Reshaping a nanobody against a Reinekea UspA domain protein

Our target is a UspA domain-containing protein from Reinekea: MYQHILAPIDVSVPTIGEQILEKALFHLRYGNADITLLAVAPVKADENAIDEIRSQLMAFAEHHIAANEGRIHLKVSQGLPSDQVLKTATDIQAGAIFIGSHRGGGSQLGRPTLGSTAAKICSQAECDVVVVKAS

Our starting binder is this nanobody: QVQLQESGGGLVQPGGSLRLSCAASGFTSSFYGMRWYRQAPGEEREFVAFIFSFAADINYADSVKGRFTISRDNGKNTLYLQMNSLKPEDTAVYFCVAEQAGVGKSWGQGTQVTVSS

Predicted starting complex, target first:
Amino acid sequence: MYQHILAPIDVSVPTIGEQILEKALFHLRYGNADITLLAVAPVKADENAIDEIRSQLMAFAEHHIAANEGRIHLKVSQGLPSDQVLKTATDIQAGAIFIGSHRGGGSQLGRPTLGSTAAKICSQAECDVVVVKAS
Amino acid sequence: QVQLQESGGGLVQPGGSLRLSCAASGFTSSFYGMRWYRQAPGEEREFVAFIFSFAADINYADSVKGRFTISRDNGKNTLYLQMNSLKPEDTAVYFCVAEQAGVGKSWGQGTQVTVSS
């Protein structure tokens, strides 16, 4: 069973983030997994913009942390999303990375393709990658 | 309502140190973020440092990394900012800021830090 799961979260699309987190929460509830939620700020974001992303991640996670105190961790980094996800997975020694198949988009619903970020993570990760299908 | 009391500001020479404190009360949740911001005369408020209430994530603005350390007291809602190797550019009013989701940010009154010979 996984002991630490990394779940990258796009705070601008919280419905996808909730689907990813719900899958990861199974391993917390019925296993011994801790979960790290990661938001990645754009390369050009200034410090105040990064702090706003922290606020958004806190808002996303609030009720899940209250129910699971000490087992859900929050992290914000800055850079290219796939690079930061891969780096963070190594830093925390994640057993798995839980990602969406691609960023949600209205006109491409239902296509079984990976976005470039997800594809790079799947190709380069040294741990398991779980691709959570958006419903 | 969150109440914030800051202390520890003052006048210090370049290369010197100060420790800022912020006593906080009135949180309605055990999950919150605490921050230091600063504002020099005529400038916008600038992020300095952040810590979550569960202490796992600490972040610093690039301009203060390696010189400033944010911390909190276990069992007390007291936030600290240890400022070392102070420079004239660090002169500003320093604000303690608390945030709870759904409530927003609460700002302290600020404490003046002046770095001058």

The site is a mostly helical surface with a strand beside it. It runs from the target's polar Glu47, Asn48, Asp51, Arg54 and Ser55 to a hydrophobic patch of Met58, Ile65 and Leu74. The nanobody meets it with its framework and all three binding loops, CDR1 to CDR3. Residues are numbered sequentially, without an antibody scheme.

None of these binders has been made or tested, so every structure and binding effect is a prediction. Each step alters the working design, meaning the best so far, and is compared with it.

We begin with lysine in place of Arg35 in CDR1. The arginine lies against the target's Asp51, forms a salt bridge with it and hydrogen-bonds to Ser55. The substitution is predicted to diminish binding sharply. No reliable bound structure emerges, but since lysine keeps the charge, arginine's reach and forked hydrogen-bonding tip probably matter.

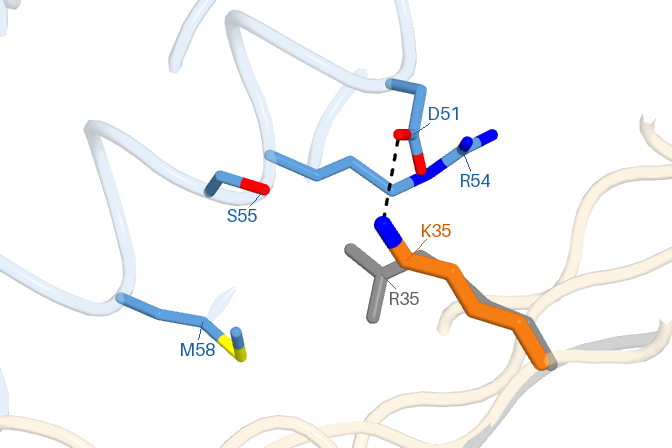
Lysine (orange) in place of Arg35 (gray), with target Asp51, Arg54, Ser55 and Met58 in blue. Here and below, any dashes link polar atoms that lie close in one sampled model; the text follows the consensus of the predictions, so the two can differ.

Next come tryptophan in place of Asn59 in CDR2 and asparagine in place of Lys105 in CDR3. The old residues hydrogen-bond to target Arg54 and Ser55, respectively. Predicted binding falls steeply, and the nanobody's placement becomes uncertain. Lost hydrogen bonds or tryptophan's bulk could be responsible.

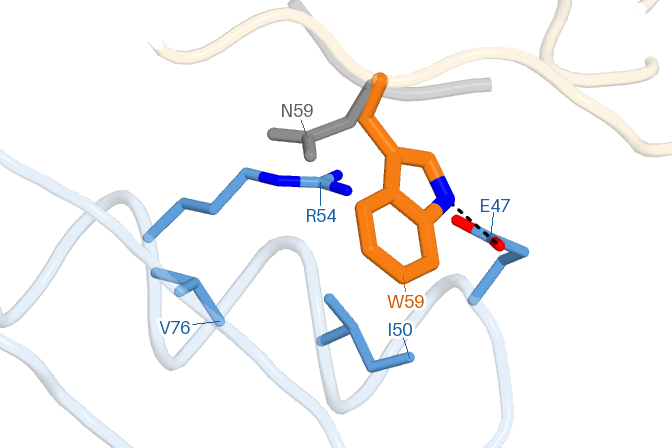
Tryptophan in place of Asn59, with target Glu47, Ile50, Arg54 and Val76.

Now consider leucine in place of Asp57, a CDR2 residue that grazes the target strand at Leu74 and Lys75. This is predicted to diminish binding, and it yields no dependable complex. Such faint contacts hardly explain the loss, though the strand's edge may suit a polar neighbour.

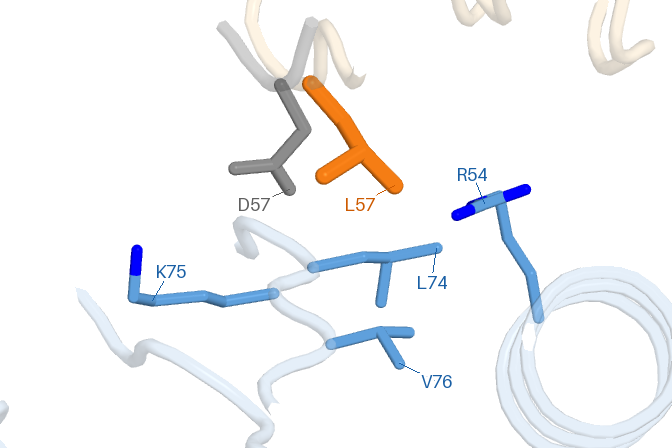
Leucine in place of Asp57, with target Arg54, Leu74, Lys75 and Val76.

In CDR1, we try arginines in place of Ser30 and Phe31. The serine has no lasting partner, while the ring rests on target Met58, Glu62, Ile65 and Leu74. The pair is expected to diminish binding. The new contacts are unclear, but a charged residue may sit poorly on that largely hydrophobic surface.

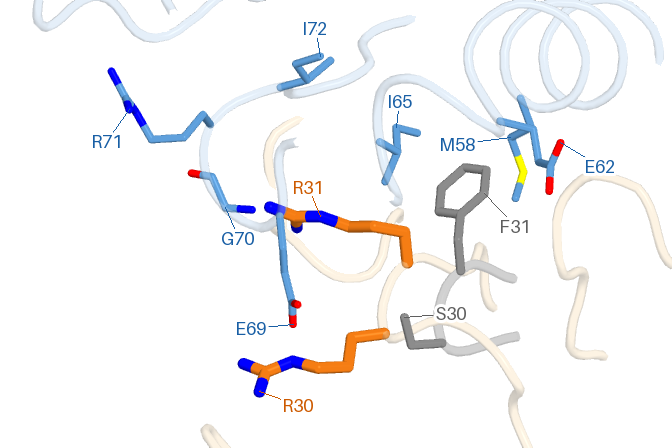
Arginines in place of Ser30 and Phe31, with target Met58, Glu62, Ile65 and Glu69.

The next step puts serine in place of Tyr32, which brushes target Met58 from CDR1, and proline in place of Lys105, the partner of target Ser55. The prediction is greatly diminished binding, with no trustworthy arrangement of the chains. Proline cannot make lysine's hydrogen bond and may distort CDR3, while losing the tyrosine ring could unsettle CDR1.

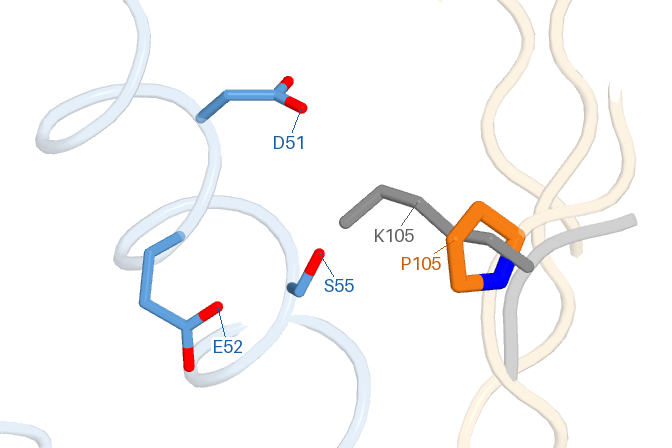
Proline in place of Lys105, with target Asp51, Glu52 and Ser55.

What about valine in place of Asp57 and alanine in place of Asn59? The aspartate skims the target strand, and the asparagine leans on and hydrogen-bonds to target Arg54. Together the substitutions are predicted to diminish binding severely. We have no firm structure, but stripping both polar groups may leave CDR2 a poor match for this edge of the site.

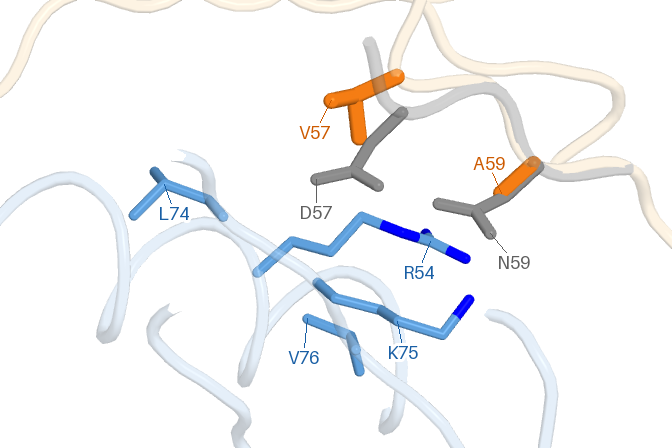
Valine in place of Asp57 and alanine in place of Asn59, overlaid on the earlier pose with target Arg54, Leu74 and Lys75.

Four CDR2 substitutions now arrive together: tryptophan in place of Phe50, valine in place of Phe52, serine in place of Ala56 and leucine in place of Asp57. The two rings cover target Arg54, Met58 and Leu74, while the other residues lightly meet the strand from His73 to Lys75. Modelled binding drops a long way, leaving the pose unresolved. Leu57 is already unfavorable alone, and shrinking residue 52 may also uncover hydrophobic surface.

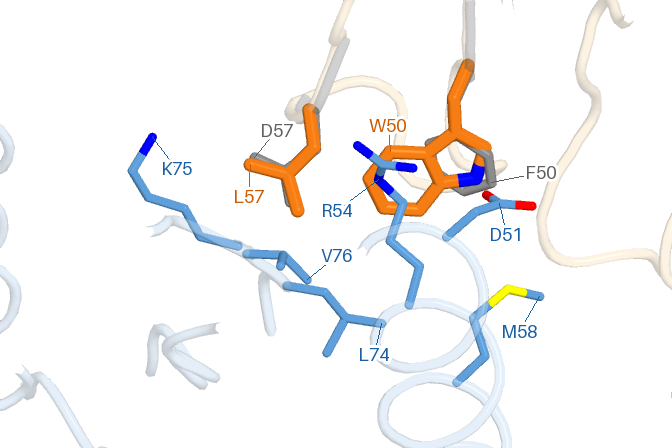
Tryptophan in place of Phe50 and leucine in place of Asp57, overlaid on the earlier pose with target Arg54, Met58 and Leu74.

Another step spans all three loops, with phenylalanine in place of Arg35, tyrosine in place of Phe50, and isoleucines in place of Asp57 and Ala101. On the target, the arginine holds Asp51 and Ser55, the ring meets Arg54 and Met58, the aspartate grazes the strand, and the alanine touches Ala59 and Glu62. The set is predicted to diminish binding greatly. No convincing complex forms. Losing the salt bridge is a plausible cause, though any of the four may contribute.

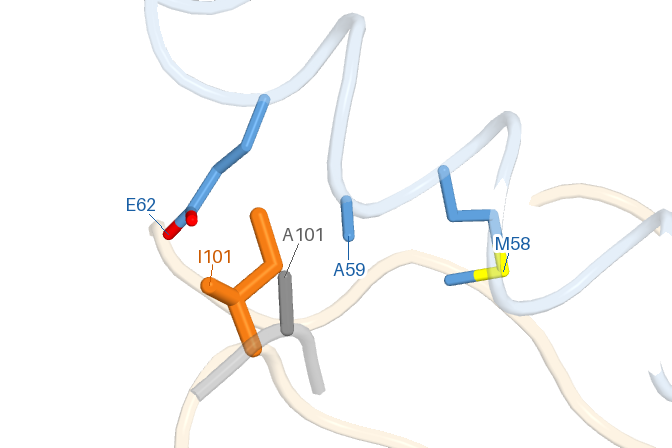
Isoleucine in place of Ala101, overlaid on the earlier pose with target Met58, Ala59 and Glu62.

Still on the starting sequence, we try leucine in place of Phe50 and tryptophan in place of Phe52. Both old rings touch target Met58, with the first also on Arg54 and the second on Leu74. This is predicted to boost binding, and both substitutions enter the working design. Leu50 keeps the Arg54 contact, while Trp52 spans all three target residues. Nearby, the binder's Phe54 gains target Leu74, and its Phe31 leaves Met58 and Glu62 for Ala66. The smaller leucine may make room for a broad ring that covers both the hydrophobic patch and the arginine's flank.

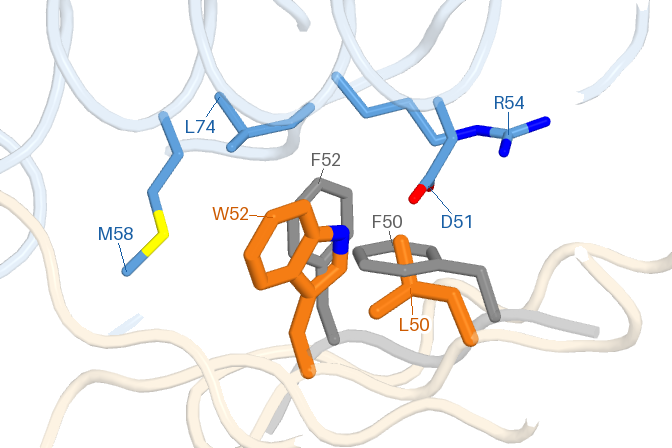
Leucine in place of Phe50 and tryptophan in place of Phe52, with target Asp51, Arg54, Met58 and Leu74.

From there, we put aspartate in place of Gly33, which just reaches target Met58 from CDR1, and glycine in place of Ala101, which rests on target Glu62. Computed binding is much diminished, and the docking is uncertain. Aspartate may force a charge into a tight hydrophobic space, and glycine may loosen CDR3.

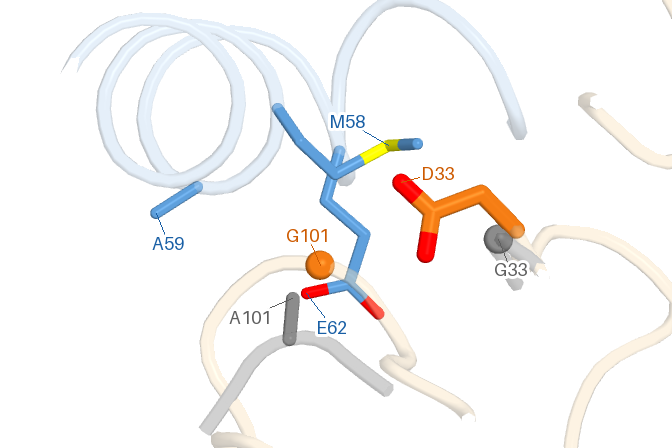
Aspartate in place of Gly33 and glycine in place of Ala101, with target Met58, Ala59 and Glu62.

Next is serine in place of Ala55, a CDR2 residue in glancing contact with target His73. The substitution is predicted to boost binding, so it is carried forward. The serine has no persistent target partner, and contacts do not explain the gain. Its hydroxyl may simply suit an exposed loop.

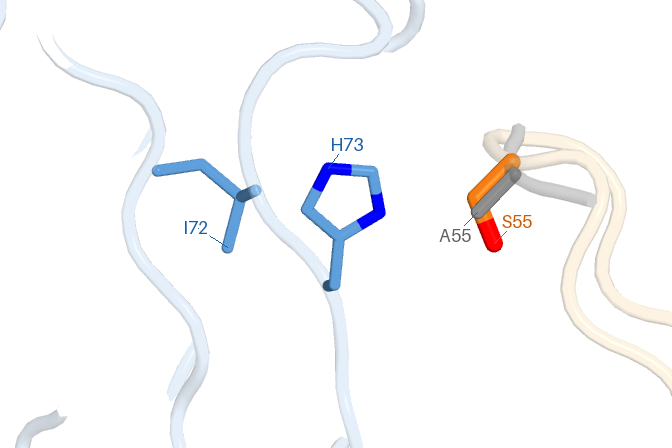
Serine in place of Ala55, with target Ile72 and His73.

Back in CDR1, take tryptophan in place of Ser30 and asparagine in place of Phe31. The serine still lacks a partner, and the ring now lies on target Ile65 and Ala66. A large loss of binding is predicted. Trp30 takes over both contacts, while Asn31 only skims target Met58, Glu62 and Ile65. Apparently, covering the same residues from the neighbouring position is not enough, perhaps because the bulky ring strains the loop or asparagine suits the patch poorly.

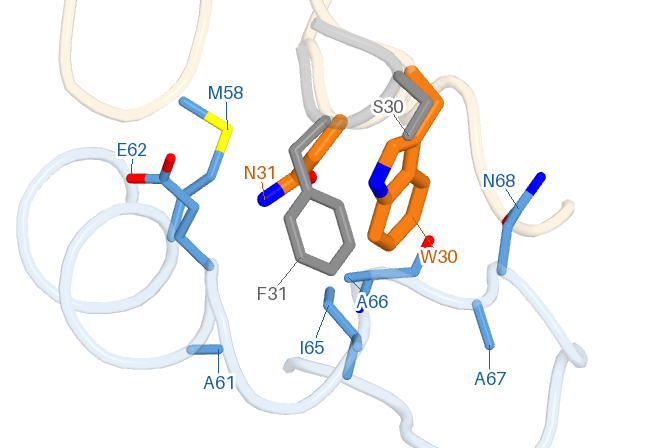
Tryptophan in place of Ser30 and asparagine in place of Phe31, with target Met58, Glu62, Ile65 and Ala66.

Now we combine arginine in place of Ser30, isoleucine in place of Phe31, threonine in place of Ser53 in CDR2, and glycine in place of Val103 in CDR3. Of the old residues, only Phe31 steadily touches the target, at Ile65 and Ala66. The combination is predicted to boost binding, and all four join the working design. Arg30 forms a salt bridge with target Glu69, Ile31 and Thr53 make no stable contact, and Gly103 brushes target Glu62. The binder's Tyr32 settles onto Met58, Glu62 and Ile65, while its Ala101 leaves Glu62. The new charge pair and repositioned tyrosine may explain the gain, but no substitution is isolated. Recall that Arg30 fares worse in the earlier pairing with Arg31, so context seems to matter.

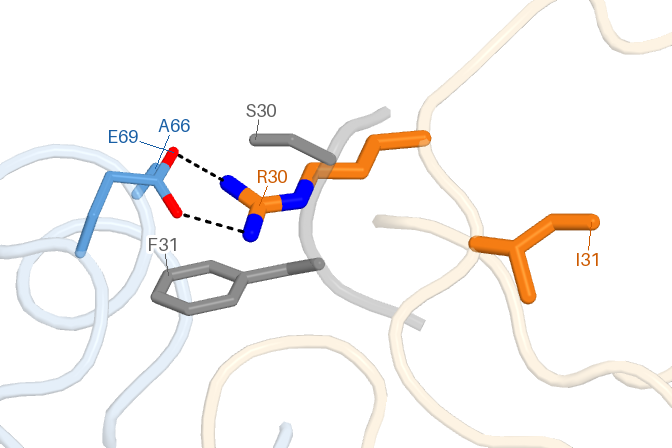
Arginine in place of Ser30 and isoleucine in place of Phe31, with the old binder overlaid on the new pose beside target Ala66 and Glu69.

Then comes glutamate in place of Asn59, which at this point lies against target Arg54. Predicted binding is essentially unchanged, and the asparagine stays. Glutamate makes the same contact without forming a salt bridge, a reminder that neighbouring opposite charges need not pair.

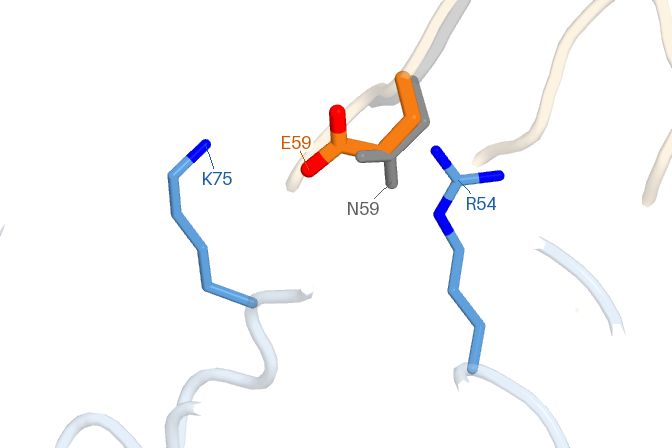
Glutamate in place of Asn59, with target Arg54 and Lys75.

We also try glutamine in place of Asp57 and histidine in place of Gly102 in CDR3. The aspartate now hydrogen-bonds to target His73, and the glycine's backbone to target Glu62. This step is predicted to diminish binding strongly, with no well-defined complex. Glutamine may miss the aspartate's hydrogen bond, or histidine may prevent a backbone shape that glycine allows.

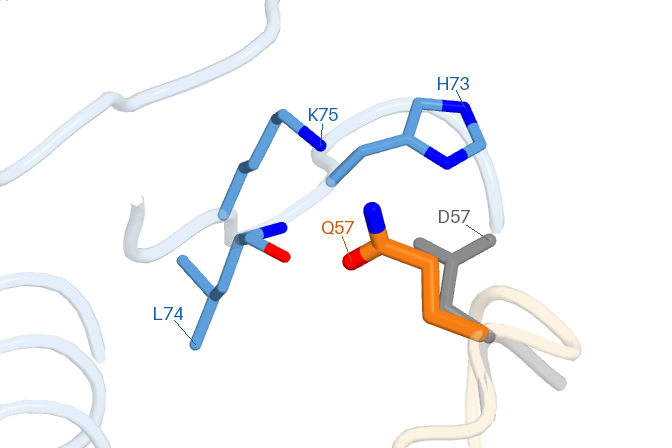
Glutamine in place of Asp57, overlaid on the earlier pose with target His73, Leu74 and Lys75.

The best design overall therefore carries Arg30, Ile31, Leu50, Trp52, Thr53, Ser55 and Gly103, and is predicted to bind far better than the start. Its sequence is: QVQLQESGGGLVQPGGSLRLSCAASGFTSRIYGMRWYRQAPGEEREFVALIWTFSADINYADSVKGRFTISRDNGKNTLYLQMNSLKPEDTAVYFCVAEQAGGGKSWGQGTQVTVSS

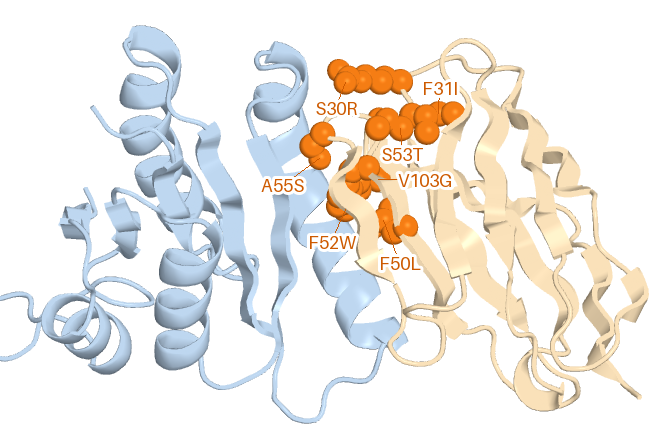
The whole final complex, with the target pale blue, the binder pale orange and side chains that differ from the start as orange spheres.

So what does this target want? At its polar end, the predictions favor arginine at binder position 35, joined by Tyr37 in holding target Asp51. The framework's Phe47 covers target Glu47, Asp51 and Arg54, and the binder's Lys105 hydrogen-bonds to target Ser55. Over the hydrophobic patch, they favor the binder's aromatic Tyr32, Trp52 and Phe54, with a smaller leucine at 50 accompanying the tryptophan. Around the rim, the favored design pairs Arg30 with target Glu69, Asp57 with target His73, and the backbone of Gly102 with target Glu62. A small polar residue suits binder position 55, and either asparagine or glutamate serves at 59.

The predictions argue most directly against lysine at 35 and leucine at 57. Less certainly, because these substitutions come in groups, they also discourage charged or polar residues at 31, smaller ones at 32 and 52, added side chains at glycines 33 and 102, and giving up Lys105.